# Shaping a nanobody against a bacterial carboxylesterase

Our target is a pimeloyl-ACP methyl ester carboxylesterase from Bacillota: MSGGGTSSPVLDFKSLYSLLSDDYKIVVVEKFGYGFSDVVDKERSIDSILEDSRTALTKAGVVGPYVLCPHSMSGIEALYWKQKYPEEVEAIIGLDMAVPEAYEDYKINIPMLKISQFAARVGITRILPGISESEAIKNGTLSDLDKELYRAIFYEKTATTTMLNEVSAIKENAKIVHNNGVPQFPMLLFVSNGIGTGWEEKLWIEYQSSYIENVENVKFINLDFPHYVHDYEYRKISEEIKAFLTKIHNSNKSIW

Our starting nanobody is: EVQLVESGGGLVQPGGSLTLSCAASGFIFRNSSMAWYRQAPGKKRELVAYITPLGVTDYMDSVKGRFTISRDNAKNSVYLQMNSLRAEDTAVYYCAKTNIGDRRRGNEDGTYWGQGTLVTVSS

The predicted pose of the binder on its target:
């Protein structure tokens, strides 16, 4: 599950999920306004976002329970999924995921979002050097073809109306998830050094620590890398995921 | 029930050193942010240092470079190494279980305190 502004979730996670696909069924959800999915101008309430994802999995014939792997803002969506449909979510593996308290004091700069959208739609972003060079392109294992595809998707799908509507709704969505309390279930949380999150680095890390204070079945792993940790430490992350899933599941059981 | 038991307080001369210890129980220590506070006679209780589950630390300005907070998750213990002690460091020192996010917002609801240990810095 991708966070806000990740233009191609399929390509951004490829370095990580390529190491897992021999052992597990991997599903990458591309929300409206991301990757190859349609752009829609709809309200992005937490219920609407969740229903879109559940509908996509149903249409693909993918049956739960799921292990959710959210990055950044999609941590809010994954936590809500566990709260509303607890039997559908077996565990969460957080890739530097946001927690509800991170958005309590978050300042949404709507005018700046609109300016960024305008620049992307009129093609100004295409003339800016290096702007399409995501961490997945710089630090991952993408082929030259996949890198070129990611750059093309970036120019098409950066600052989409759907993405802007999600950012505009995040404070209210996070408040709903916060008020539902902290669910008790297995979690594996990878925590970045806080660089590139948009928050103060120590504060970002402290929100995650505070959220899981009373969660007994949680493993915290600090990775001294920026926010897109899965584009740096995809080998270490894949090893920890395999160990975590083996511990949750009997090694003789099917993993879905 | 949260229990915090401080030890290592005492009388020390200016320029001396002490190590405070805090034994914790009744909560998931490895997941909790821990802190040391102090209260001088007639003054408000003030934050001295904190440490997060991932080892992120911070200190009040007057103790930076002299005090070191540390934790041992295997022993459910937090420590305060106090060096170059001064008369103004004389206070009752409290171990605390705290929520760092709330503290940064000026909200200390849900902070749990020990009984305190007296540190006296005097000639």
């Amino acid at each position: 599950m991708s966070g806000g502004g990740t233009s191609s979730p399929v390509l951004d996670f490829k370095s990580l999920y390529s190491l897992l696909s021999d052992d597990y069924k991997i599903v990458v959800v591309e929300k409206f306004g991301y990757g190859f999915s349609d752009v829609v101008d709809k309200e992005r309430s937490i219920d609407s976002i969740l229903e879109d994802s559940r509908t996509a999995l149903t249409k693909a014939g993918v049956v739960g329970p799921y292990v959710l792997c959210p990055h950044s803002m999609s941590g809010i969506e994954a936590l809500y999924w566990k709260q509303k449909y607890p039997e559908e979510v077996e565990a969460i593996i957080g890739l530097d995921m946001a927690v509800p308290e991170a958005y309590e004091d978050y300042k949404i700069n709507i005018p700046m979002l609109k300016i960024s959208q305008f620049a992307a739609r009129v093609g100004i972003t295409r003339i800016l050097p290096g702007i399409s060079e995501s961490e997945a392109i710089k630090n991952g294992t993408l082929s030259d073809l996949d890198k070129e595809l990611y750059r093309a998707i970036f120019y098409e799908k950066t600052a989409t109306t759907t993405m802007l509507n999600e950012v505009s709704a995040i404070k209210e969505n996070a408040k709903i998830v916060h008020n539902n309390g902290v669910p008790q279930f297995p979690m594996l949380l990878f925590v970045s050094n806080g660089i590139g999150t948009g928050w103060e680095e120590k504060l970002w890390i402290e929100y995650q620590s505070s959220y899981i204070e009373n969660v007994e079945n949680v493993k915290f792993i600090n990775l001294d890398f920026p926010h897109y940790v899965h584009d740096y430490e995809y080998r270490k992350i894949s090893e920890e995921i395999k160990a975590f899933l083996t511990k949750i599941h009997n090694s003789n059981k099917s993993i879905w | 029930e949260v229990q915090l038991v401080e030890s290592g307080g005492g009388l020390v001369q200016p320029g001396g050193s002490l190590t405070l210890s805090c034994a914790a129980s009744g909560f998931i220590f490895r997941n909790s942010s821990m802190a040391w506070y102090r209260q001088a006679p007639g003054k408000k209780r003030e934050l001295v240092a904190y440490i997060t589950p991932l080892g992120v630390t911070d200190y009040m300005d007057s103790v930076k470079g002299r005090f070191t907070i540390s934790r041992d998750n295997a022993k459910n213990s937090v420590y305060l190494q106090m060096n170059s002690l001064r008369a103004e460091d004389t206070a009752v020192y409290y171990c605390a279980k705290t929520n760092i996010g709330d503290r940064r917002r000026g909200n200390e609801d849900g902070t749990y305190w020990g009984q305190g240990t007296l540190v006296t810095v005097s000639s």

The site centers on a target helix carrying K202, I205, E206, S210 and E213. Nearby lie hydrophobic strand residues, V191 and F220, and an acidic patch of target E101, E104 and D105. Numbering is sequential along each chain, without an antibody scheme, so numbers above 123 always belong to the target.

Every structure and binding change here is computed, and none is confirmed by measurement. Each round tests its swaps against the current lead, the best design so far.

## Round 1: Y50N/P53V

All told, the Y50N/P53V variant is predicted to bind more weakly. In the binder's CDR2, Y50 hydrogen-bonds to E206 and P53 rests on S209. The variant has no reliable pose. Asparagine may be too short to reach E206, but we cannot separate the swaps.

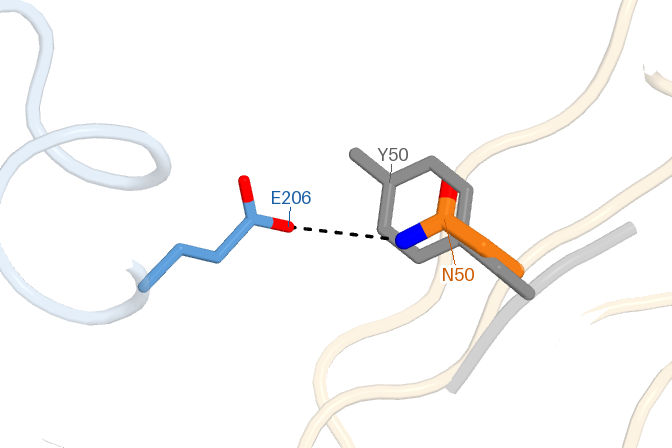
Y50N beside target E206, with the old side chain gray, the new one orange and the target blue. Each close-up shows one of several predicted models, with close polar atoms joined by dashes; a bond that most other predictions lack is treated as absent in the text.

## Round 2: N99T/I100P

N99T/I100P appears to impair predicted binding. In CDR3, N99 hydrogen-bonds to S210 while I100 leans on E206. Threonine might miss that hydrogen bond, though the variant's placement is too uncertain to tell.

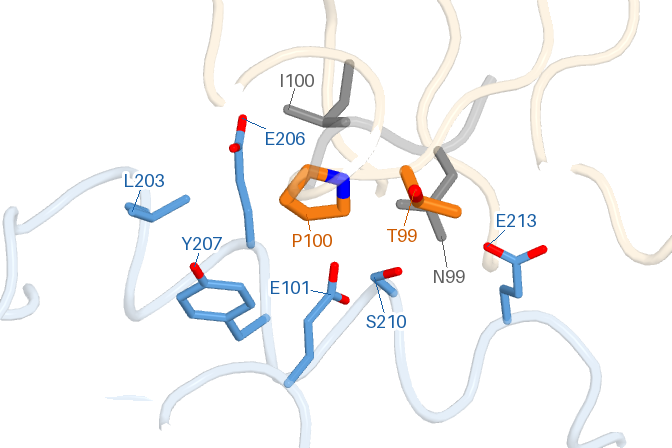
N99T/I100P near target E206, S210 and E213.

## Round 3: N31Y/S32Y

As for N31Y/S32Y, the binder ends up binding far worse in the prediction. CDR1's N31 hydrogen-bonds to the backbone of I212 and V215, and S32 grazes E213. No dependable pose emerges. Plausibly, bulky rings cannot fit so near the target's main chain.

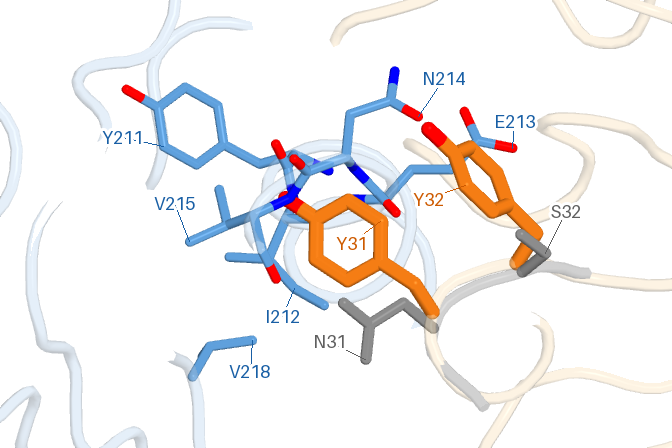
N31Y/S32Y laid onto the earlier pose, near target I212, E213 and V215.

## Round 4: Y50K/V56K

Y50K/V56K: a worse binder, by prediction. We give up Y50's hydrogen bond to E206 and replace V56, which lies against K202. The new contacts are uncertain, but a lysine at 56 could repel that target lysine.

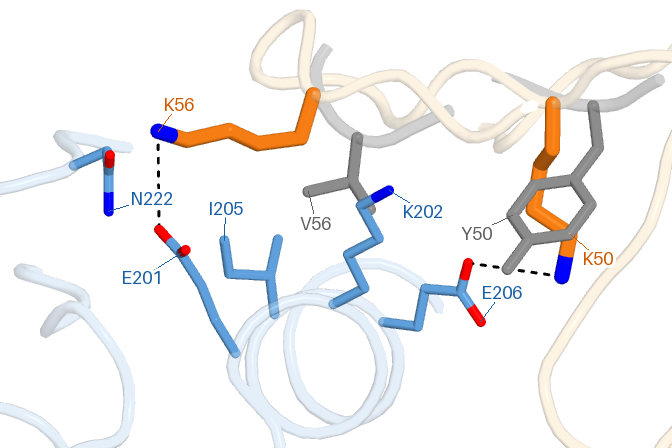
Y50K/V56K near target E201, K202 and E206.

## Round 5: R30S/R105E

It would seem that R30S/R105E leaves predicted affinity lower. Binder R30, in CDR1, reaches the backbone of E216, and binder R105, in CDR3, brushes target E101 and E104. Without a trustworthy pose, we can only suspect that serine falls short or that the acidic patch repels glutamate.

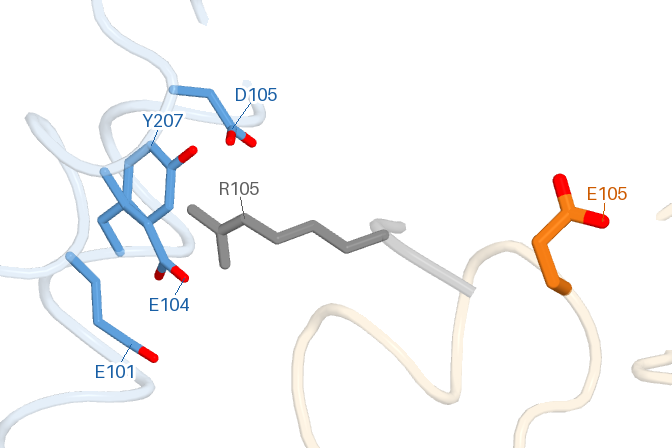
R105E laid onto the earlier pose, near target E101, E104 and D105.

## Round 6: V56I/I100V

We evaluate V56I/I100V for its effect on binding, and the computed call is neutral. I56 keeps K202 and adds I205, while V100 keeps E206 and adds Y207. The contacts do not explain why this wider reach brings no gain. The starting design remains the current lead.

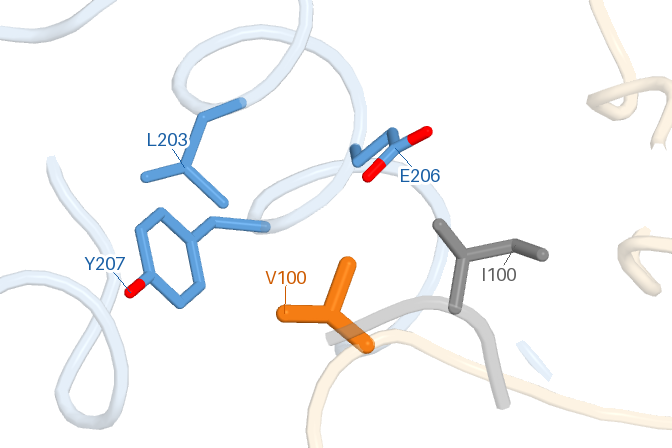
I100V near target L203, E206 and Y207.

## Round 7: S32K/R105I

All told, the S32K/R105I variant is expected to bind far more weakly. Binder S32 only skims E213, as binder R105 does target E101 and E104. Such light contacts hardly explain so large a drop, and the variant cannot be placed with confidence.

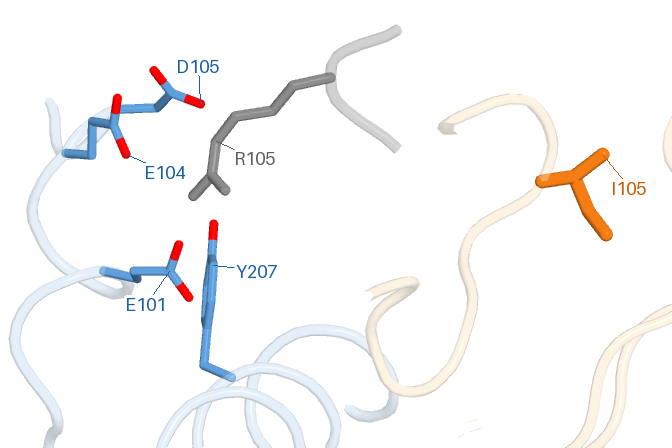
R105I laid onto the earlier pose, near target E101, E104 and D105.

## Round 8: T52I/L54F

T52I/L54F appears to improve predicted binding, and becomes the current lead. Where T52 touches E206, I52 also meets K202 and I205. F54 keeps leucine's contacts with V191 and F220 and spreads onto I205, I221 and N222. Larger nonpolar side chains in CDR2 probably cover this surface between helix and strands more fully.

CDR1 adjusts too. S33 gains a hydrogen bond to E206, while R30 lets go of E216, and N31 of E213 and V215.

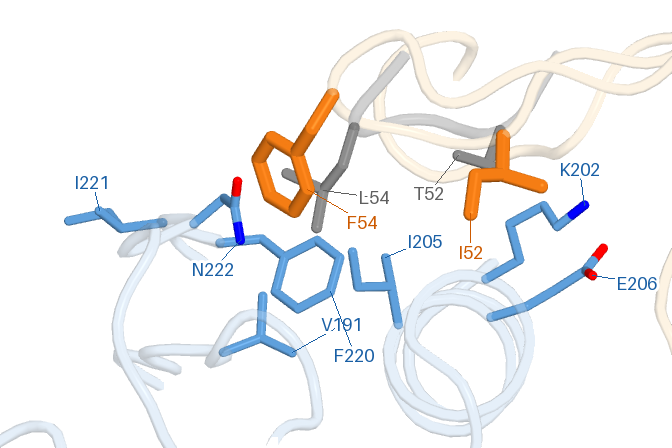
T52I/L54F near target V191, I205, E206 and F220.

## Round 9: N31V/F54S

As for N31V/F54S, modelled binding ends up far worse. Valine's side chain cannot reproduce N31's hydrogen bond to the I212 backbone, and serine removes the ring lying on I205 and F220. With no convincing pose, either loss could be responsible.

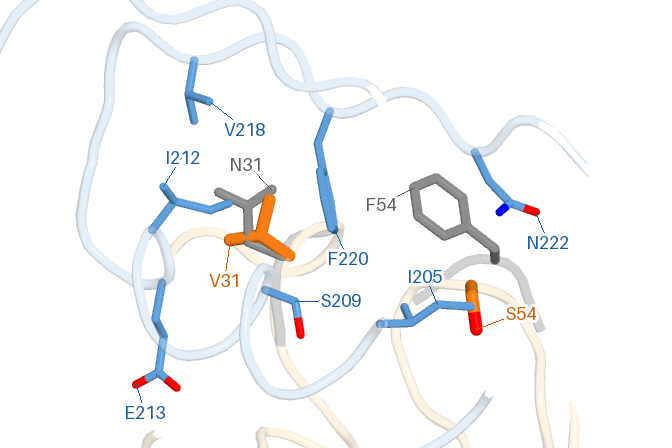
N31V/F54S laid onto the earlier pose, near target I205, I212 and F220.

## Round 10: N99Q/R103I

N99Q/R103I: a worse predicted binder. Q99 firms up the faint contacts N99 has in this lead, pressing on E206 and hydrogen-bonding to S210. But I103 loses arginine's salt bridge to E206 and finds no steady partner. Binder R104 also loses its bridge to target D105, and F54 leaves V191. The lost charge pairing likely outweighs the gains.

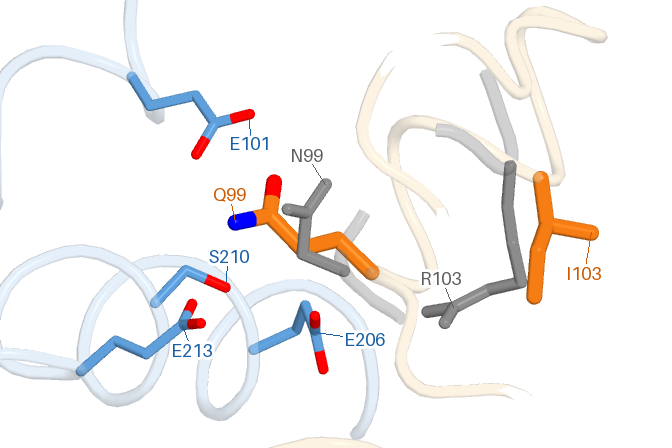
N99Q/R103I near target E206, S210 and E213.

## Round 11: F54Y/T57R

It would seem that F54Y/T57R leaves computed affinity lower. Y54 retains only F220 from phenylalanine's broad footprint, while R57, like threonine, merely grazes K202. CDR1 recovers contacts with E213, V215 and E216, but S33 loses E206 and I52 loses K202. Tyrosine's hydroxyl may be unwelcome on this largely nonpolar surface.

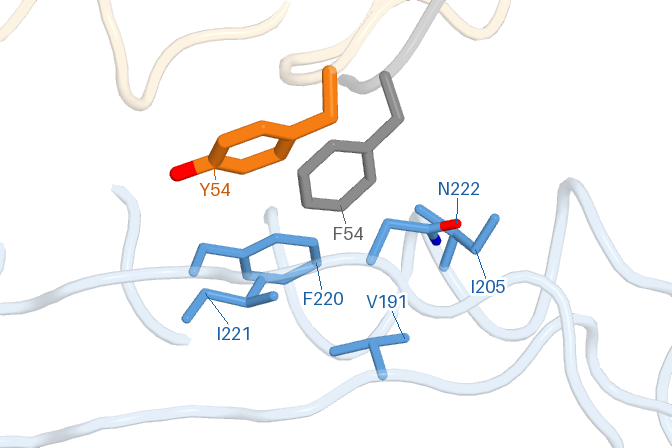
F54Y near target V191, I205 and F220.

## Round 12: N31V/S33T

For N31V/S33T, the predicted effect on binding is strongly unfavorable. In the current lead, N31 hydrogen-bonds to the I212 backbone and S33 to E206. The variant's pose is unresolved. Every variant replacing N31 has fared badly, which suggests its backbone bonding matters, although it is never swapped alone.

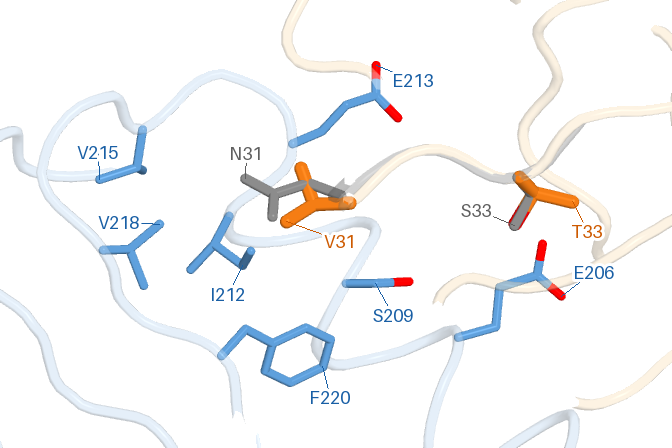
N31V/S33T laid onto the earlier pose, near target E206, I212 and V215.

## Round 13: P53I/V56L

All told, the P53I/V56L variant is predicted to bind more strongly, and we carry both swaps forward. Proline rests on S209, whereas I53 also reaches I205 and F220, seemingly extending the hydrophobic cluster beside F54. L56 keeps K202 and adds E201. In CDR1, R30 regains the E216 backbone, and N31 settles against E213, hydrogen-bonding to its backbone.

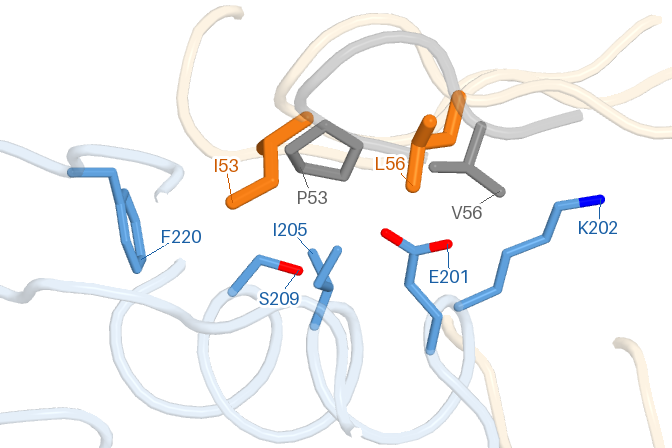
P53I/V56L near target K202, I205, S209 and F220.

## Round 14: I100P/G101R

I100P/G101R appears to improve modelled binding, giving us a new lead. Binder G101 has no stable partner, but R101 lies against target E101, forms a salt bridge with target E104 and hydrogen-bonds through its backbone to S210. P100 keeps isoleucine's contact with E206 and trades L203 for S210.

Elsewhere, Y50 gains hydrogen bonds to K202 and E206, R30 shifts from E216 to V218, and N31 sheds some contact with I212 and E213. Charge matching is an attractive explanation. Notice that I100P also features in round 2's weaker prediction, so a pair's outcome is no verdict on each member.

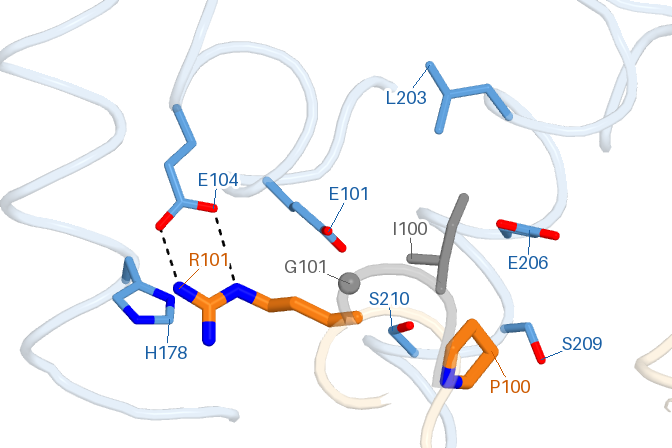
I100P/G101R near target E101, E104, E206 and S210.

## Round 15: I53P/F54L

As for I53P/F54L, predicted binding ends up far worse, and the current lead stands. Both swaps restore starting residues. I53 spans I205, Q208, S209, I212 and F220, but proline keeps only S209. L54 loses just I221, and L56 slips off I205. This supports the value of bulk here, with the contacts pointing mainly to position 53.

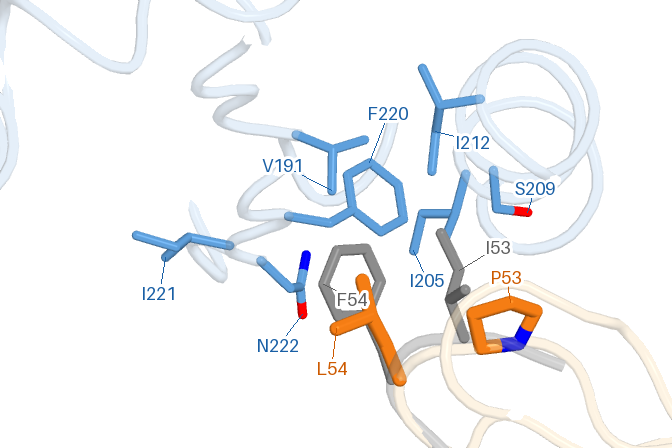
I53P/F54L near target I205, S209, F220 and I221.

## What this target wants

The best design comes from round 14. It carries T52I/P53I/L54F/V56L/I100P/G101R and is predicted to bind far better than the start, with a confidently modelled interface.

Its sequence is: EVQLVESGGGLVQPGGSLTLSCAASGFIFRNSSMAWYRQAPGKKRELVAYIIIFGLTDYMDSVKGRFTISRDNAKNSVYLQMNSLRAEDTAVYYCAKTNPRDRRRGNEDGTYWGQGTLVTVSS

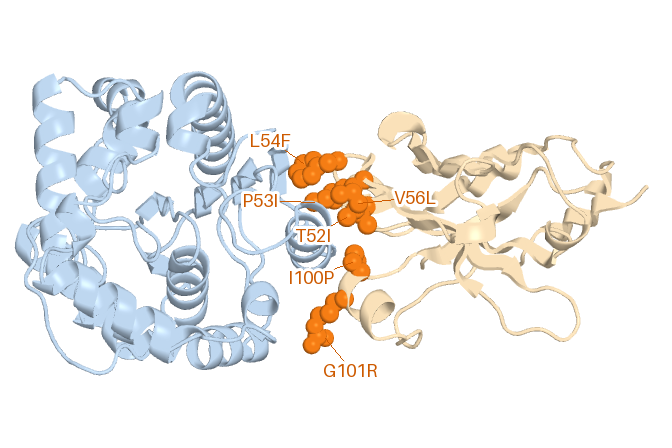
The whole final complex, with the target pale blue, the binder pale orange and side chains changed from the start as orange spheres.

The predictions favor large nonpolar side chains in CDR2: I52, I53, F54 and L56 gather around target I205, with I53 and F54 also covering F220. In CDR3 they favor positive charge. Binder K97 pairs with E213, and binder arginines 101, 103, 104 and 105 engage target E101, E104 and E206 between them. They also favor keeping the hydrogen bonders: N31 against the target backbone, Y50 at K202 and E206, and N99 at S210 and E213.

Because the swaps come in pairs, advice on single positions is inference. Still, the predictions argue against replacing N31 or Y50, enlarging S32, shrinking the side chains at 53 and 54, making 54 polar, or stripping arginines from CDR3.